Side-chain swaps in an antibody Fv against AF_2093

The binder covers a patch of AF_2093, an uncharacterized protein from Archaeoglobus fulgidus, where a helix rich in charged and aromatic residues lies beside strands joined by a short loop. Every structure and outcome here is computed, and none comes from a binding measurement.

Target: MDVEIVEELSKMLAGRKAVTEEEIRRKAIRCALKIMGARLVGIDAELIEDVTCSLIDCPITLKSLHFSEKVKIGDVLFYHPHVIKPEKEDFEQAYFEYKQSKKFLDAFDIMREVTDRFFEGYEAEGRYMRKYTKDGRNYYAFFSTIDDTFEDVDIHLRMVDEVDGDYVVIVPTENELNPFLKFFKQYSEDAKRAGLKIWVVNPDEKTIDPFIGYPKDFRLLKGFKN

Starting design: VH: EVQLVESGGGLVKPGGSLRLSCAASGFTFSFYWMSWVRQAPGKGLEWVGRIKSKEDGGTTDYAAPVKGRFTISRDDSKNTLYLQMNSLKTEDTAVYYCTTGYDFSRGWPLDYWGQGTLVTVSS VL: DIVMTQSPDSLAVSLGERATINCKSSQSVLYSSDNKNYLAWYQQKPGQPPKLLMYWASYRESGVPDRFSGSGSGAEFTLTISSLQAEDVAIYYCQQYYSTYTFGGGTKVEIK

Numbering runs sequentially along each chain. At the start, heavy-chain CDR-H3 rests on target I73, F78, F91, E92 and Y95, while light-chain CDR-L1 covers target K72 to D75. Each candidate modifies the working design, the best so far.

Candidate 1 pairs heavy-chain F31->Y in CDR-H1 with T100->R in CDR-H3, and predicted affinity holds about steady. Either ring at 31 lies against target F96. The arginine adds a salt bridge to target E92 but approaches the positive K88, so attraction and repulsion may cancel. Neither swap is kept.

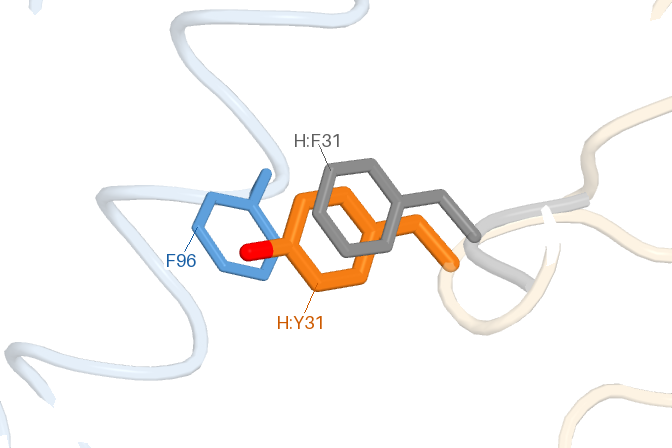
Heavy-chain F31->Y beside target F96, with the old side chain gray, the new one orange and the target blue. In every panel, a dashed line is a polar contact in that particular model; the discussion ignores those that don't recur across predictions.

Candidate 2, heavy-chain Y32->N, comes out behind in the prediction. The tyrosine hydrogen-bonds to target E92, whereas the variant cannot be placed reliably. Asparagine is probably too short to replace it, and tyrosine stays.

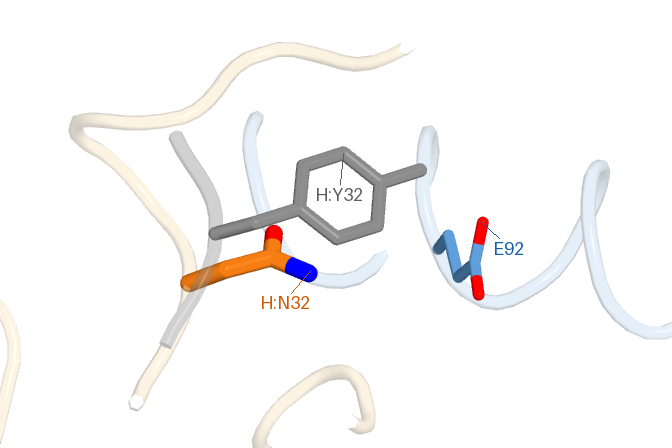
Heavy-chain Y32->N with target E92.

Candidate 3 makes light-chain Y59->E, R60->L and S62->K in CDR-L2, and predicted affinity rises. None of the old residues holds a steady contact. Now K62 forms a salt bridge with target E87, E59 grazes target K85, and L60 remains unengaged. Charge pairing plausibly helps, though no swap is isolated. All three enter the working design.

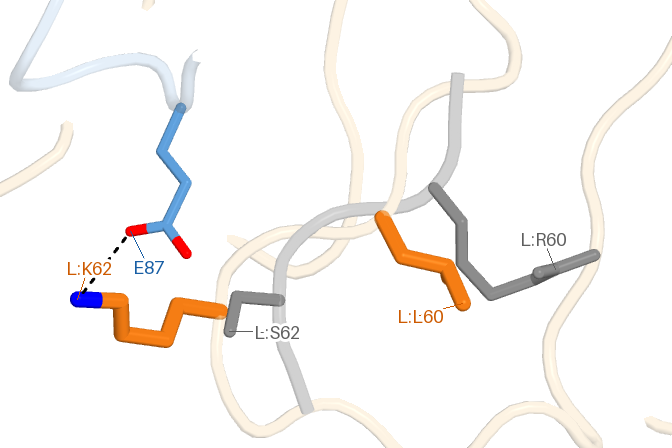
Light-chain S62->K and R60->L with target E87.

With heavy-chain Y102->N and light-chain S33->W and D34->M, candidate 4 falls far behind in the prediction and is dropped. In the working design, Y102 lies against target E92 and Y95, S33 hydrogen-bonds to target K72 and D75, and D34 to the target G74 backbone. The variant has no trustworthy placement. Losing the ring, crowding the loop with bulky hydrophobic groups, or both could be responsible.

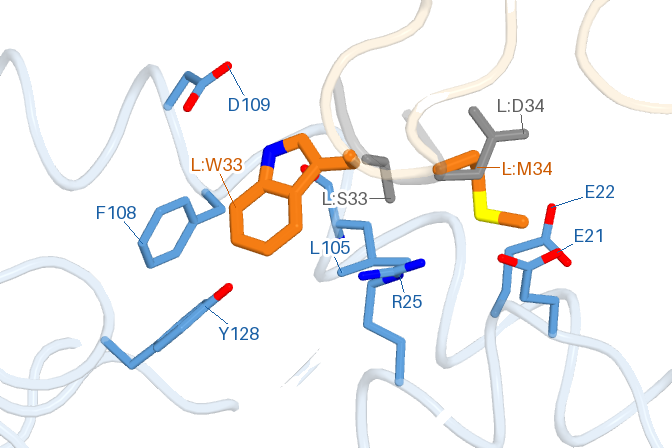
Light-chain S33->W and D34->M, with the old binder overlaid on the new pose near target E21, R25 and F108.

Candidate 5 combines heavy-chain Y102->A and F104->W with light-chain K36->L and Y55->L; predicted affinity falls. W104 retains target I73, F78 and Y95, and L36 still meets I73. However, A102 loses target Y95 and the hydrogen bond to the E92 backbone, while framework L55 loses target K88. The missing tyrosines are the likelier cause, and the set is discarded.

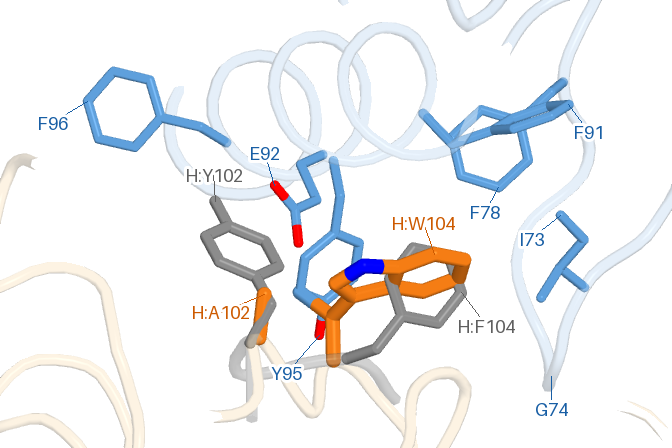
Heavy-chain F104->W and Y102->A among target I73, F78, E92 and Y95.

Candidate 6, carrying heavy-chain Y102->W and light-chain E59->T and K62->S, probably comes out behind in the prediction. Tryptophan keeps target Y95 but gives up E92, threonine loses the faint contact with target K85, and serine cannot form the salt bridge to target E87. A larger ring does not appear to compensate. The working design stands.

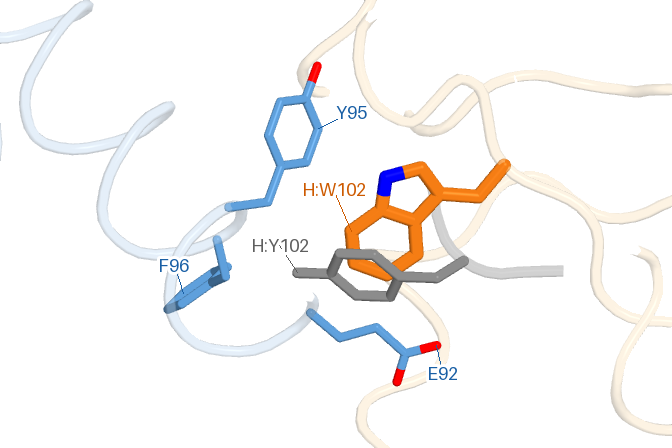
Heavy-chain Y102->W with target E92, Y95 and F96.

Candidate 7 brings heavy-chain S30->R and light-chain N35->E, E59->T and K62->R, and predicted affinity rises slightly. R62 pairs with both target E87 and E89, as its broad charged group allows. R30 only brushes target E176, E35 and T59 have no stable partner, and heavy-chain Y102 loses its hydrogen bond. The added salt bridge may explain the gain. All four swaps carry forward.

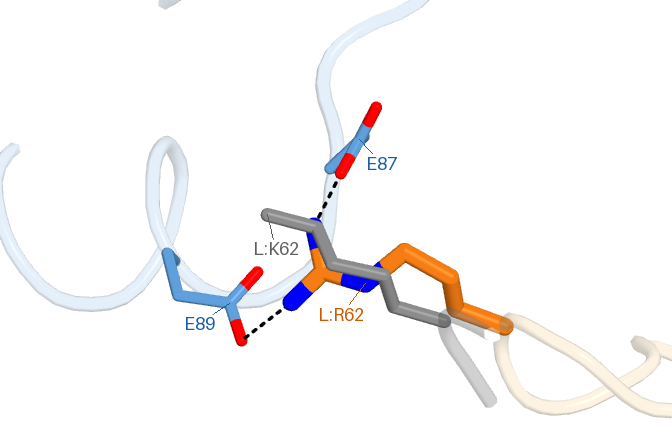
Light-chain K62->R with target E87 and E89.

In candidate 8, heavy-chain F104->H and R106->L join light-chain Y31->S, and predicted affinity falls sharply. F104 occupies the largely hydrophobic patch around target I73, F78, F91 and Y95. The more polar histidine leaves it and L106 moves in, suggesting a rearranged interface. Serine also loses the tyrosine's hold on target G74 and D75. Nothing is retained.

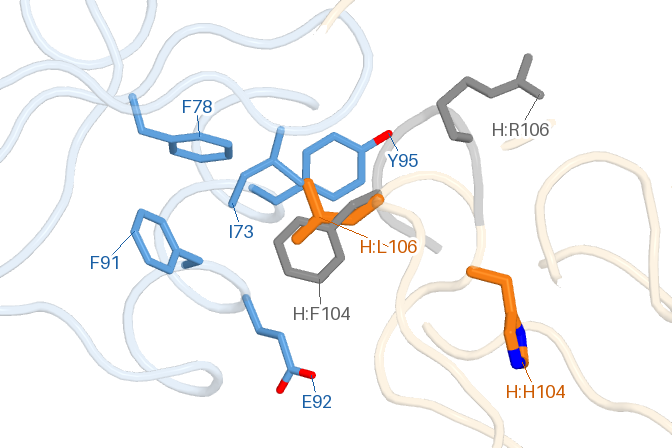
Heavy-chain F104->H and R106->L, with the old binder overlaid on the new pose at target I73, F78, F91 and Y95.

Candidate 9 takes heavy-chain T100->R and R106->Y with light-chain R62->K and comes out about level in the prediction. R100 again meets both target E92 and K88, position 106 skims target G74 with either side chain, and K62 keeps target E87 but loses E89. Gains and losses may balance, and the working design is unchanged.

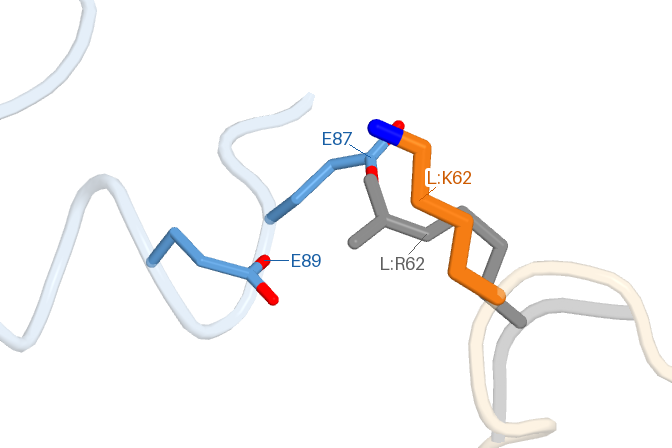
Light-chain R62->K beside target E87 and E89.

Light-chain T59->E and R62->K, in candidate 10, leave predicted affinity much the same. A salt bridge to target K85 appears as the one to E89 goes, apparently an even trade. The pair is set aside.

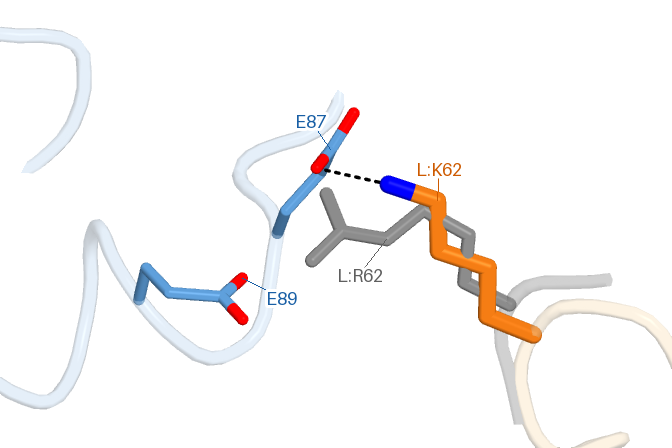
Target E87 and E89 with light-chain R62->K.

Candidate 11 makes heavy-chain D111->R and light-chain D34->Q and R62->N, and lands far behind in the prediction. Beforehand, D111 pairs with target K88, D34 fits against target K72 to G74, and R62 bridges target E87 and E89. The new arrangement is too uncertain to read. Charge reversal beside K88 is a plausible cause, though not separable from the others. All are rejected.

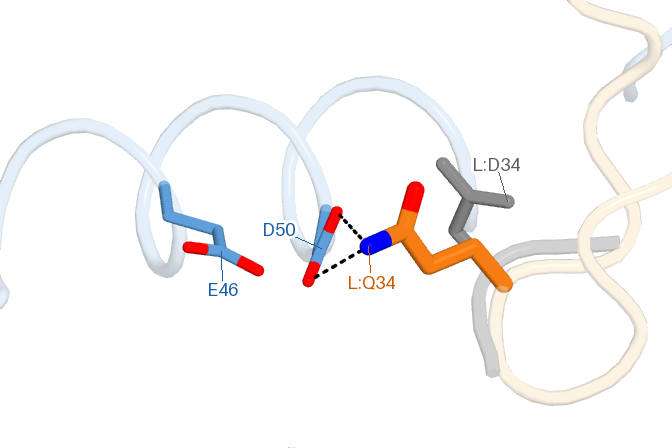
Light-chain D34->Q, with the old binder overlaid on the new pose near target E46 and D50.

Candidate 12 joins heavy-chain T100->R and S105->T to light-chain R62->K and comes out slightly ahead in the prediction. Where serine's backbone hydrogen-bonds to target Y95, threonine bonds to the target I73 backbone and nestles against V76 and Y95. R100 and K62 repeat their earlier charge contacts, and heavy-chain W108 gains a hydrogen bond to target E92. No swap earns sole credit, and this becomes the working design.

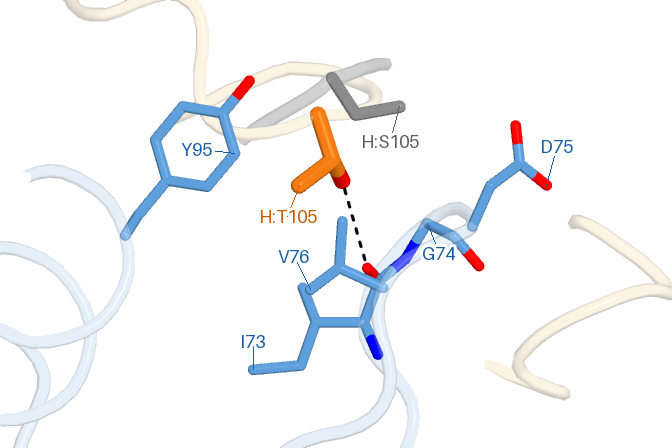
Heavy-chain S105->T among target I73, V76 and Y95.

For candidate 13, heavy-chain T105->S and G107->A, predicted affinity hardly moves. Serine keeps threonine's contacts and adds hydrogen bonds to target D75 and Y95, so the methyl group seems dispensable. Position 107 stays unengaged, and heavy-chain W108 loses target E92. Neither swap is adopted.

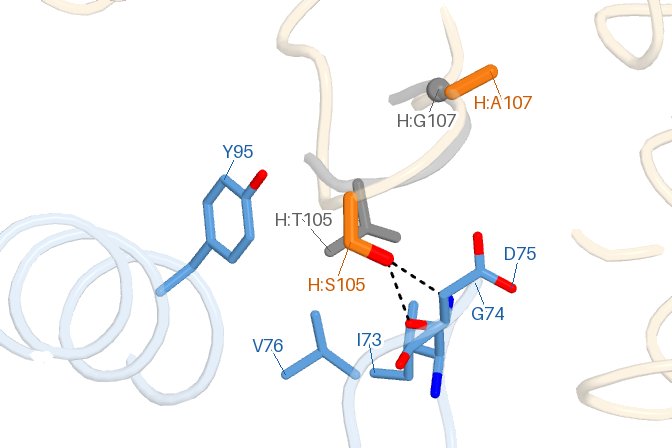
Heavy-chain T105->S and G107->A with target I73, D75, V76 and Y95.

Candidate 14 combines heavy-chain F31->Y, T105->S and R106->K with light-chain K36->R and T59->E, and predicted affinity rises. R36 exchanges packing against target I73 for a hydrogen bond to the K72 backbone. E59 pairs with target K85, and heavy-chain D103 with target K99. Y31 keeps target F96, S105 bonds to the backbone of target D75 instead of I73, and K106 meets target G74 more lightly. The new polar contacts may act together. All five swaps are kept.

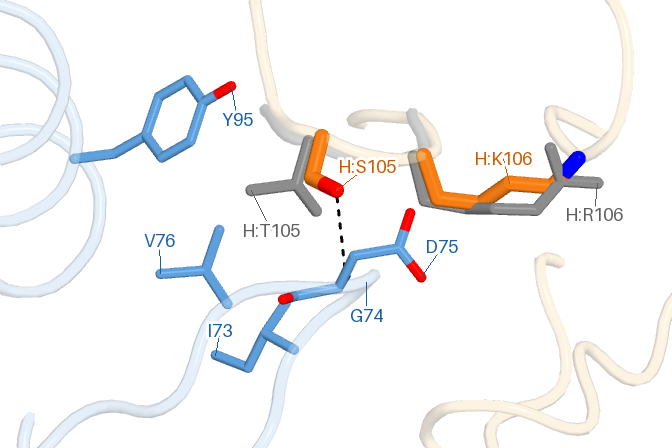
Heavy-chain T105->S and R106->K with target G74, D75 and Y95.

Candidate 15, heavy-chain G101->D and L110->F, comes out behind in the prediction and is dropped. Neither position steadily touches the target before or after, so direct contacts offer no explanation. CDR-H3 may shift, since its Y102 loses target Y95 and the E92 hydrogen bond, and its D103 loses target K99.

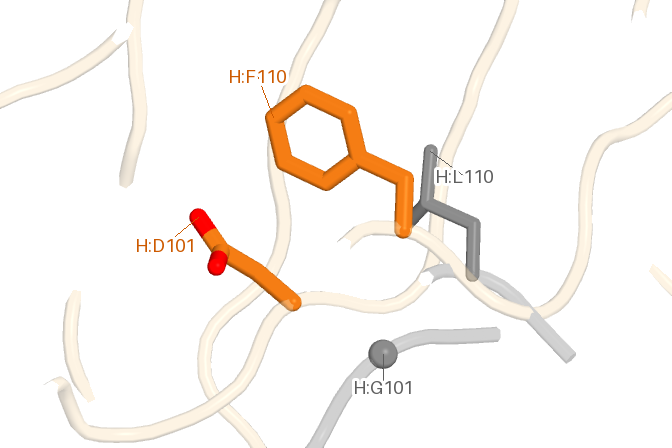
Heavy-chain G101->D and L110->F, with no target residue close enough to draw.

Candidate 14 is the best overall, with a confidently modelled interface and predicted affinity far above the start.

Final design: VH: EVQLVESGGGLVKPGGSLRLSCAASGFTFRYYWMSWVRQAPGKGLEWVGRIKSKEDGGTTDYAAPVKGRFTISRDDSKNTLYLQMNSLKTEDTAVYYCTRGYDFSKGWPLDYWGQGTLVTVSS VL: DIVMTQSPDSLAVSLGERATINCKSSQSVLYSSDERNYLAWYQQKPGQPPKLLMYWASELEKGVPDRFSGSGSGAEFTLTISSLQAEDVAIYYCQQYYSTYTFGGGTKVEIK

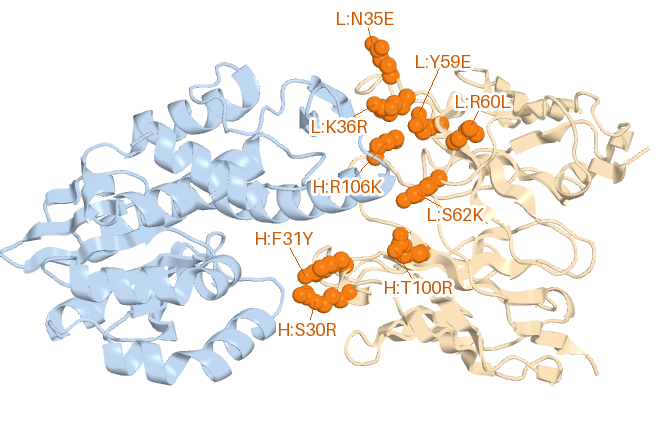
The final complex, with the target pale blue, the binder pale orange and side chains that differ from the start as orange spheres.

The predictions favor an aromatic core, with heavy-chain F104 on target I73, F78, F91 and Y95, and heavy-chain Y102 and Y32 engaging target E92. Serine or threonine suits heavy-chain 105. Along target K72 to D75, they favor keeping light-chain Y31 and the small polar S33 and D34, with R36 reaching the backbone. At the rim they favor complementary charges: heavy-chain D111 for target K88, heavy-chain D56 and D103 for target K99, light-chain E59 for target K85, and lysine or arginine at light-chain 62 for target E87. Mostly on evidence from combined swaps, they argue against shrinking the contacting aromatics, putting bulky groups at light-chain 33 and 34, reversing the charge at heavy-chain 111, or enlarging heavy-chain 101 and 110 together.